# Fitting a minibinder to the loops of a NUDIX hydrolase

A leucine on a surface loop of the target, a NUDIX hydrolase from Bacteroidales, lay against a cluster of aromatic rings from a 63-residue, three-helix minibinder. Everything said here about binding, from the structures to the outcomes, came from computational prediction rather than measurement.

Target sequence: MDYTYKYPRMLVTVDALVFLNDNSSIYKILLIQRKNNPFQGHFALPGGFVDMNETLNDAAARELLEETGLEGVELNQLYVFDEPNRDPRDRNICVAFYGFTSPENSKIRGGDDAEYAEWINLNELPLLAFDHSEIIRFARNKLGI

Starting binder: REWTYEDYKKFAEGQSTEFLEDYVAQFEKYRKKHPELEGTVTFENYEYMYNPYKEVLEERKQQ

Backbone model:
Amino acid sequence: MDYTYKYPRMLVTVDALVFLNDNSSIYKILLIQRKNNPFQGHFALPGGFVDMNETLNDAAARELLEETGLEGVELNQLYVFDEPNRDPRDRNICVAFYGFTSPENSKIRGGDDAEYAEWINLNELPLLAFDHSEIIRFARNKLGI
Amino acid sequence: REWTYEDYKKFAEGQSTEFLEDYVAQFEKYRKKHPELEGTVTFENYEYMYNPYKEVLEERKQQ
């Protein structure tokens, strides 16, 4: 069944901020390296568009698993990022989620292929896509990390 | 679709000056820390944002 809308519709995405304390004094965050434009080669939060048949939380968990291989992390809603110009592709509202994990549950896709997922020191972040640097800053402030 | 300099410049024009300054400063620091990456695809991808961001910042200084 196709949907026809009387008015323009915004797109909805989710992003997952997963933090790891691996016995260092500084948390790490799980990031992916973007394969395509826009922002090709930049790191980004795991995430993507929400499907018609899933909740926002389920979308965040699905995207996290698909892009990084990581599962078994409790994801909680962090905030909604809705600035009109935050995504050059379209009007995109992002619902961000966060979770914490431990070294015992930190297995992700292989690091030899740096275009995929990596645990990155929260104080040494690479250049990020979109507004993801602002999202991470917001989370650090809110969560006290 | 192909993302051009003008596409990224339009994106930059929609961002705060602080946002653009933070990115520009971060790339300049990263370049200094990793001179061996100069001319690589990694740096070229970053320059796709850096260059239009910097142009928008300069235009704002002239206004």

That leucine was the target's Leu127. The site also included His42, the Asn37 to Gln40 loop, the Asn85 to Arg89 loop and a helix bearing Glu134 and Arg137. Each variant was made from the running best binder and compared with it.

## Leu127 and the neighbouring helix

Variant 1 combined F19A and Q26R. The binder's Phe19 had rested on the target's Glu134, while Gln26 touched Leu127 and hydrogen-bonded to the backbone of Leu125 and Pro126. Predicted affinity fell. Ala19 made no lasting contact and Arg26 sat near the target's Arg137, suggesting both lost packing and charge repulsion.

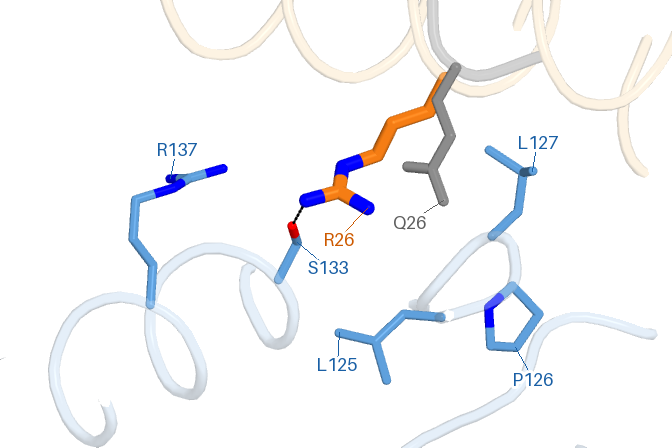
Q26R near Leu125, Pro126, Leu127 and Arg137, with the old side chain gray, the new one orange and these target residues blue. These views use one predicted model apiece and draw its polar contacts as dashes; the text goes by what most predictions agree on, which may be fewer bonds.

Variant 2 carried F11Y, Q15L, D22Q and F27L. The binder's Phe11 had touched the target's Phe39, Arg86 and Pro88, Gln15 had hydrogen-bonded to Asn85's backbone, Asp22 had paired with Arg137, and Phe27 had leaned on Leu127. The set was expected to hurt badly. No reliable pose emerged, so contacts could not explain why.

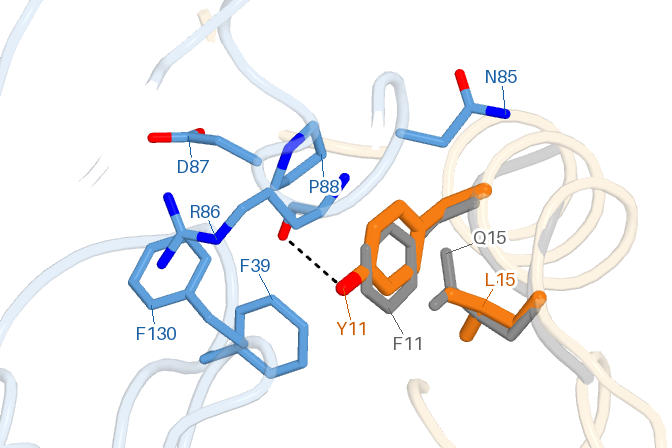
F11Y and Q15L with the target's Phe39, Asn85, Arg86 and Pro88.

Variant 3 made Y8D, Q26R, F27S and Y46F. The binder's Tyr8 had met the target's Asn37 and Pro38, and the other three had touched Leu127, with Tyr46 also reaching the target's His42. Binding was predicted to weaken greatly. The binder could not be placed with confidence, and losing two aromatic rings was only one possible cause.

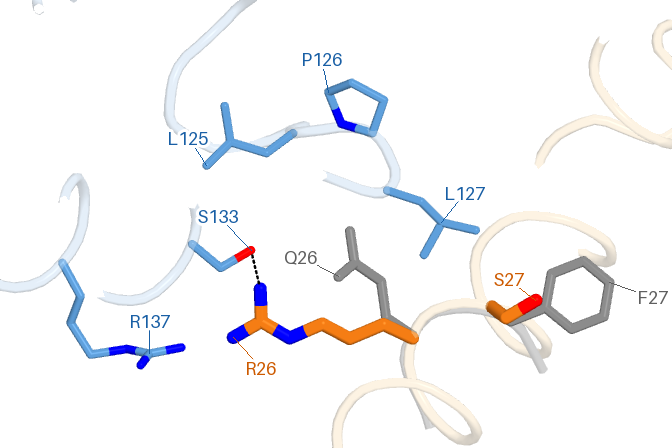
Q26R and F27S beside the target's Pro126, Leu127 and Arg137.

Variant 4 paired Y23F with N45R. The binder's Tyr23 had hydrogen-bonded to the target's His42 and lain against it and Leu127, while binder Asn45 touched target Gln40 and Gly41. Predicted affinity fell sharply, and the pose was uncertain. The missing hydroxyl may have mattered, but so may the bulky new arginine.

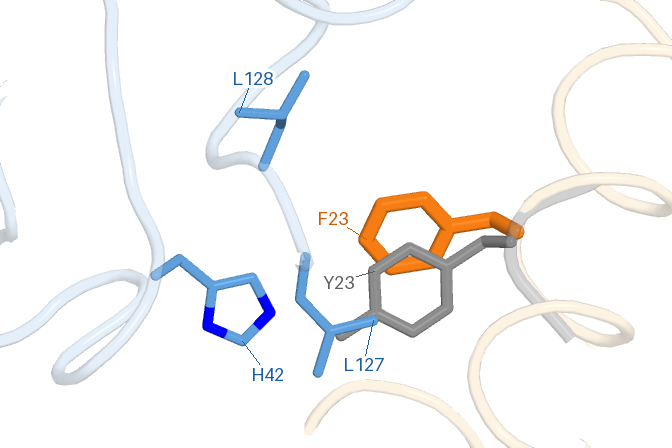
Y23F beside the target's His42, Leu127 and Leu128.

Variant 5 brought Q15K, Q26L, E38K and K61A. Both glutamines had hydrogen-bonded to target backbone, whereas the binder's Glu38 and Lys61 had no regular partners. The combination was predicted to be harmful. Lys15 formed a salt bridge with the target's Glu134 and Leu26 settled on Pro126 and Leu127, reasonable contacts that did not explain the decline.

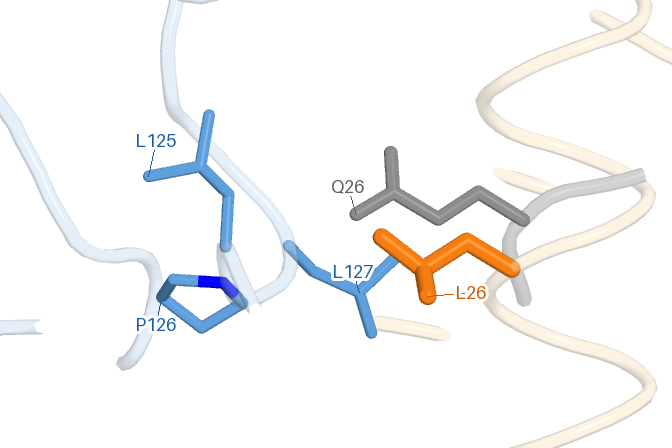
Q26L against the target's Leu125, Pro126 and Leu127.

Variant 6 exchanged acids through E2D and D22E. The binder's Glu2 had no stable contact, and Asp22 formed a salt bridge with the target's Arg137. Predicted affinity rose, making this the running best. Asp2 remained free and Glu22 kept the bridge. The longer glutamate perhaps reached Arg137 more comfortably, though neither change was tested alone.

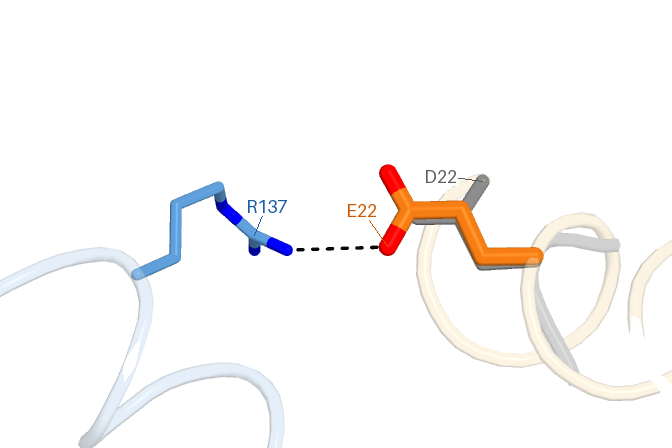
D22E opposite the target's Arg137.

## The Pro88 loop and the His42 patch

Variant 7 introduced W3L, Y8V, F11V and Y46L. The first three rings had between them covered the target's Pro38 and Pro88 loops, and the fourth had lain on His42 and Leu127. These changes were expected to hurt severely. Leu3 and Val11 touched less of the target and Val8 lost steady contact, although Leu46 kept its neighbours. Smaller aliphatic side chains probably could not replace the broad rings.

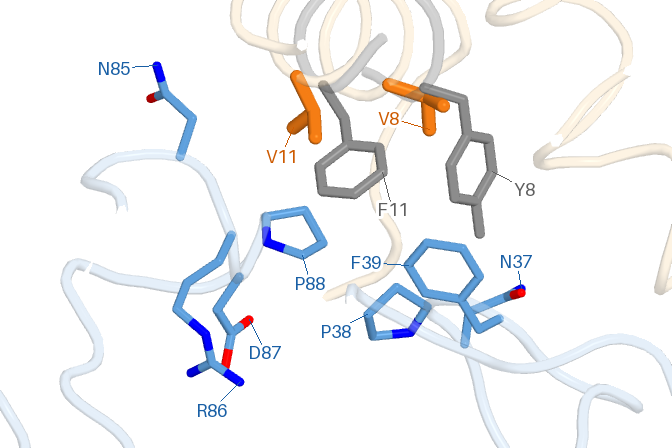
F11V and Y8V near the target's Asn37, Pro38, Phe39 and Pro88.

Variant 8 combined Q15L, S16T, F19L and Y23F. The binder's Gln15 and Tyr23 had hydrogen-bonded to the target's Asn85 and His42, while Phe19 rested on Glu134 and Ser16 grazed it. Predicted affinity dropped steeply. The binder shifted, with Phe23 moving to the target's Phe39 and Phe130. Both variants containing Y23F had fared badly, hinting that the hydroxyl helped position the binder.

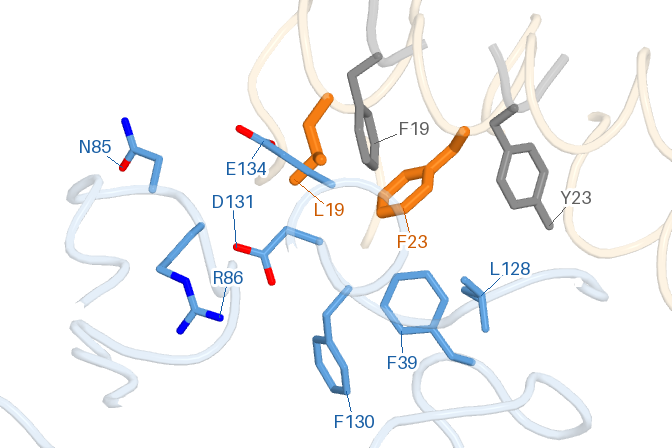
Y23F and F19L among the target's Phe39, Arg86, Phe130 and Glu134.

Variant 9 made W3F, Y23Q, Y46Q and M49W. The binder's Trp3 had spanned the target's Asn37, Pro38, Pro88 and Arg89, both tyrosines had covered His42 and Leu127, and the methionine had touched Phe39. The set was predicted to be very harmful. The new glutamines hydrogen-bonded to the target's Ser133 and Gly41 backbone, and the new tryptophan reached His42, apparently too little to repay the lost aromatic packing.

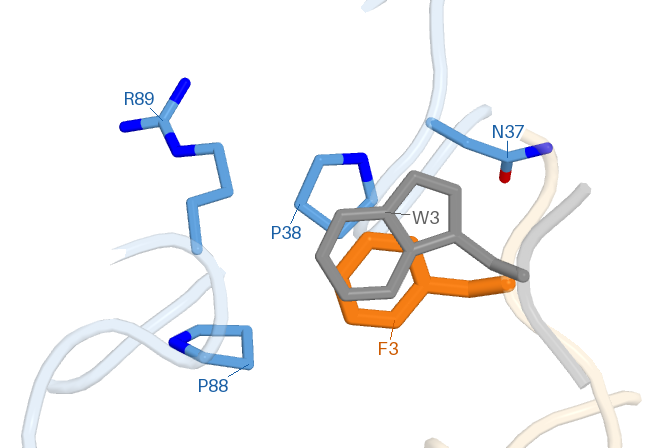
W3F with the target's Asn37, Pro38, Pro88 and Arg89.

Variant 10 carried F19Y, Y23K, Y46K and M49S, replacing side chains that had touched the target's Glu134, His42, Leu127 and Phe39. Binding was predicted to weaken drastically. There was no trustworthy pose to inspect, but two charged lysines would plausibly suit the greasy Leu127 poorly.

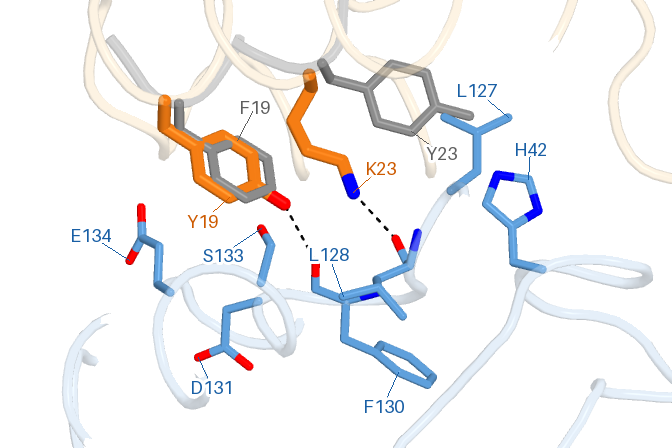
F19Y and Y23K with the target's His42, Leu127, Phe130 and Glu134.

Variant 11 brought D7E, Q15R, Q26L and M49V. The binder's Asp7 had no steady partner, the glutamines hydrogen-bonded to target backbone, and Met49 touched the target's Phe39. Together they were predicted to strengthen binding, and all four joined the running best.

The binder's Glu7 now formed a salt bridge with the target's Arg89, and Arg15 bridged Glu83 and Glu134 while hydrogen-bonding to Asn85. Leu26 covered the target's Pro126 and Leu127, and the valine met its Phe39 and His42. Better charge pairing was a likely contributor. Q26L had also appeared in the unfavourable variant 5, so it could claim no credit alone.

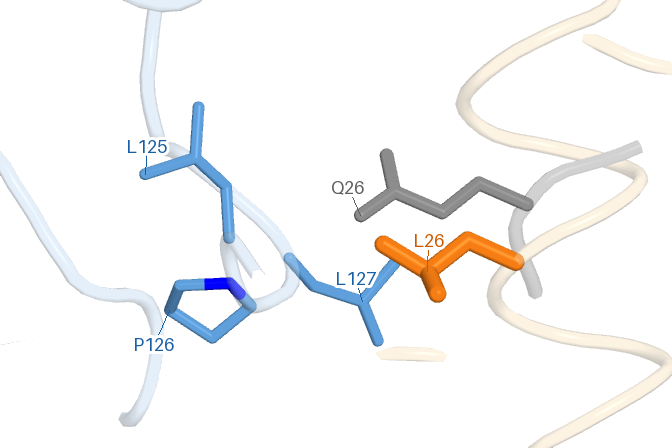
Q26L alongside the target's Leu125, Pro126 and Leu127.

## From Glu134 across to Phe39

Variant 12 paired E18L with F19A. The binder's Glu18 had only brushed the target's Arg137, while Phe19 lay on Asp131 and Glu134. The pair was predicted to be harmless but offered no gain, so the running best stayed. Leu18 leaned on Arg137 and Ala19 still reached Glu134. Either the ring was dispensable here or new packing offset its loss.

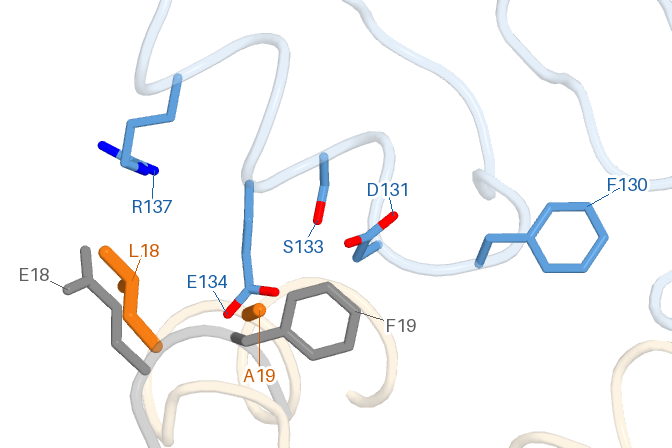
F19A and E18L near the target's Asp131, Glu134 and Arg137.

Variant 13 made Y23W, F27M, V49A and Y53Q. The first three positions had covered the target's His42, Leu127 and Phe39, and the binder's Tyr53 had skimmed Phe39 and Phe130. Predicted affinity fell a long way. Trp23 and Met27 still touched Leu127, but the hydrogen bond to the target's His42 vanished, as did Glu7's salt bridge. The altered shapes may have unsettled the wider fit.

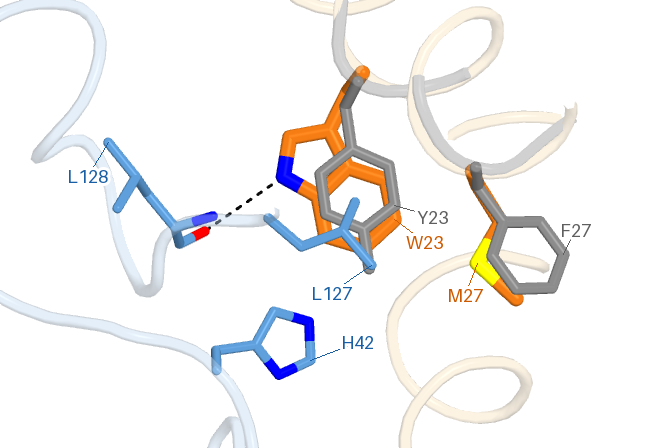
Y23W and F27M against the target's His42, Leu127 and Leu128.

Variant 14 combined Y8N, K10W, F19Y and Y46Q. The binder's Tyr8 and Tyr46 had packed against the target's Phe39 and Gly41 and hydrogen-bonded to their backbones, while Lys10 touched Pro88 and Phe19 touched Asp131 and Glu134. This was expected to hurt. Trp10 spread along the Pro88 loop and Tyr19 bonded to Phe130's backbone, but the hydrogen bonds from positions 8 and 46 disappeared, possibly outweighing those gains.

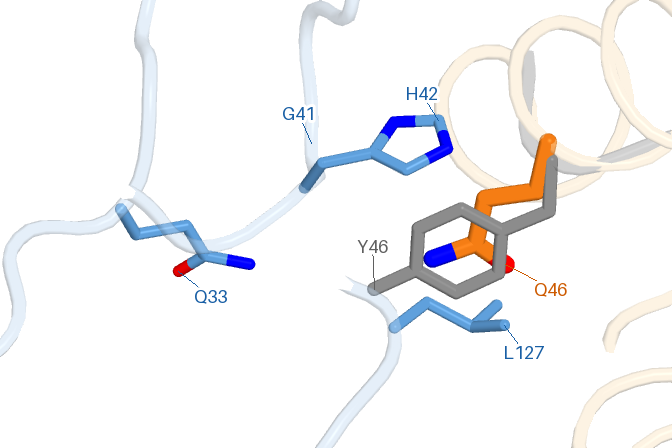
Y46Q near the target's Gln33, Gly41, His42 and Leu127.

## Arg89 and the surface around Phe130

Variant 15 carried R1G and K61A. The binder's Arg1 had made a backbone hydrogen bond to the target's Arg89, and binder Lys61 had no lasting contact. Predicted affinity held about level, and neither change was kept. Gly1 made the same bond, consistent with an interaction that needed no side chain.

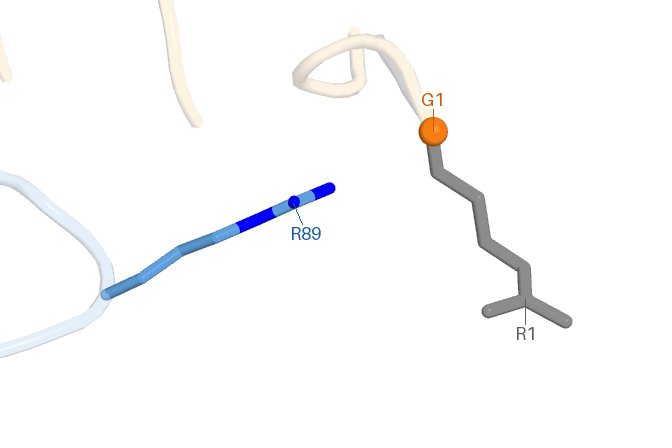
R1G beside the target's Arg89.

Variant 16 made E7K and Y46E. The glutamate had paired with the target's Arg89, and the tyrosine had covered its Gly41, His42 and Leu127. The changes were predicted to be strongly harmful. Lys7 merely grazed Pro88, and the binder's Glu46 found no stable partner. Reversing a paired charge and putting an acid at a hydrophobic patch were both plausible causes.

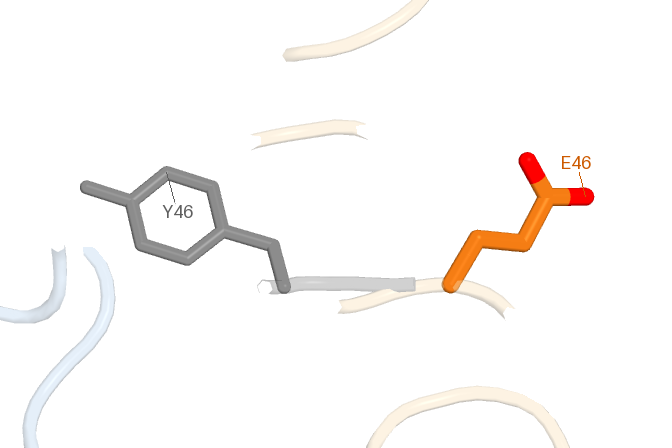
Y46E, with the old binder laid onto the new pose and no target residue close enough to draw.

Variant 17 introduced F11W, S16M, F19V and L26M. The binder's Phe11 had sat on the target's Arg86, Phe130 and Asp131, Ser16 and Phe19 by Glu134, and Leu26 on Pro126 and Leu127. Binding was predicted to weaken. Trp11 gained contacts, including a hydrogen bond to Phe130's backbone, but the binder's first two residues lost their bonds to Arg89. The larger ring may have displaced that end.

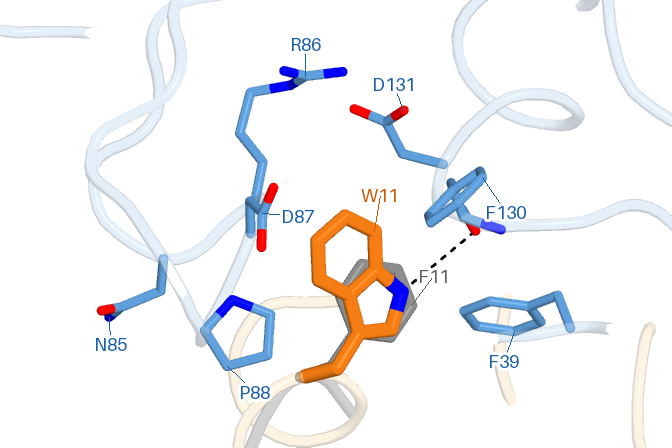
F11W among the target's Arg86, Pro88, Phe130 and Asp131.

Variant 18 brought Y8S, R15K, L26Y and F27M. The binder's Tyr8 had held the target's Phe39, Arg15 had linked Glu83, Asn85 and Glu134, and the other two had touched Leu127. Predicted affinity fell heavily. Tyr26 and Met27 stayed on Leu127, but Ser8 disengaged and Lys15 kept only Glu134. Lysine probably could not span the partners reached by arginine's broad tip.

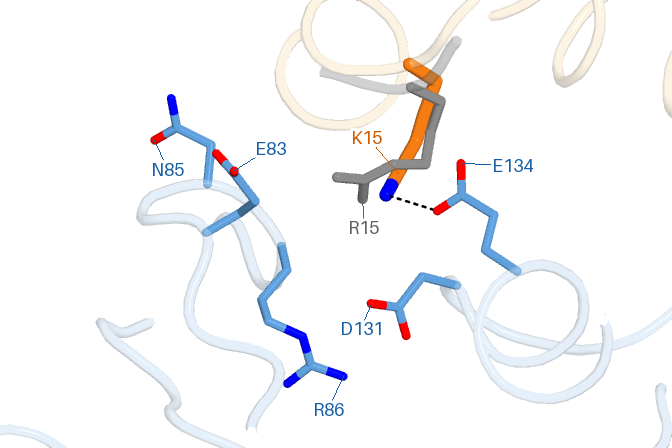
R15K with the target's Glu83, Asn85 and Glu134.

Variant 19 combined D2N, F11L, S16V and Y46I. In that order, the old residues had met the target's Asn37 and Arg89, covered the Phe130 surface, brushed Glu134, and lain across Gly41, His42 and Leu127. The set was expected to hurt greatly. The binder's Leu11 missed Phe130 and Asp131, and its Ile46 lost both Leu127 and the hydrogen bond to target Gly41, again suggesting that aliphatic replacements lacked the reach of the rings.

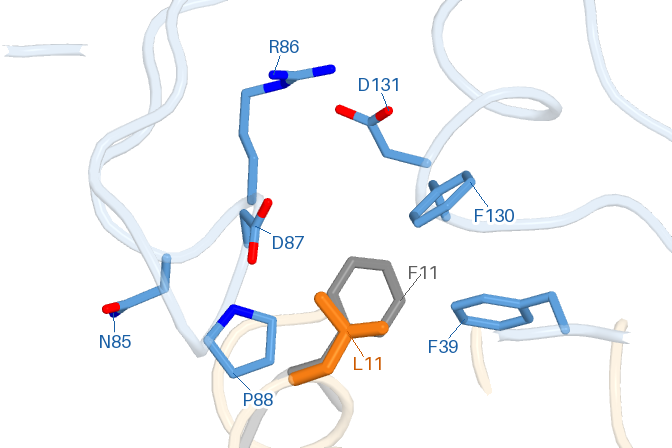
F11L near the target's Phe39, Arg86, Phe130 and Asp131.

## The whole interface

The overall best was variant 11, carrying E2D, D7E, Q15R, D22E, Q26L and M49V. It was predicted to bind far better than the starting design, with a confidently modelled interface.

Final binder: RDWTYEEYKKFAEGRSTEFLEEYVALFEKYRKKHPELEGTVTFENYEYVYNPYKEVLEERKQQ

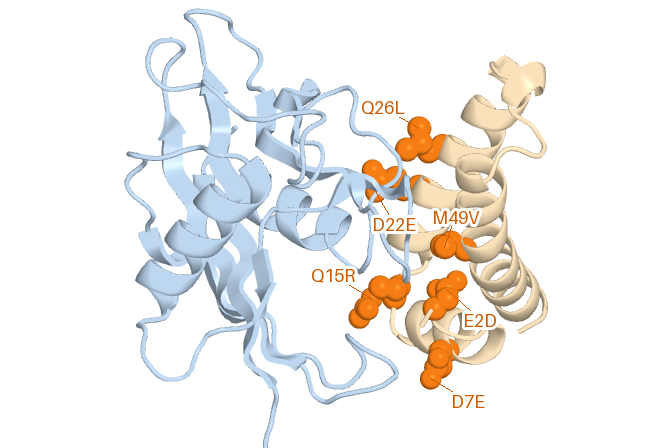
The final complex, with the target pale blue, the binder pale orange and side chains that differ from the start as orange spheres.

The predictions favored an aromatic core: the binder's Tyr23, Phe27 and Tyr46 around the target's Leu127, with the tyrosines hydrogen-bonding to its His42 and Gly41. They also favored the binder's Trp3, Tyr8 and Phe11 across the target's Phe39, Pro88 and Phe130 loops, with modest hydrophobic side chains at binder positions 26 and 49. Since changes always came in groups, each single-position preference remained an inference.

Around that core, the predictions favored long, complementary charges: the binder's Glu7 for the target's Arg89, Arg15 for Glu83 and Glu134, and Glu22 for Arg137. Binder positions 1 and 61 looked tolerant, as did 18 and 19 when changed together. The moves to avoid were shrinking or charging the core rings, giving up Tyr23's hydroxyl, and placing positive side chains opposite the target's arginines.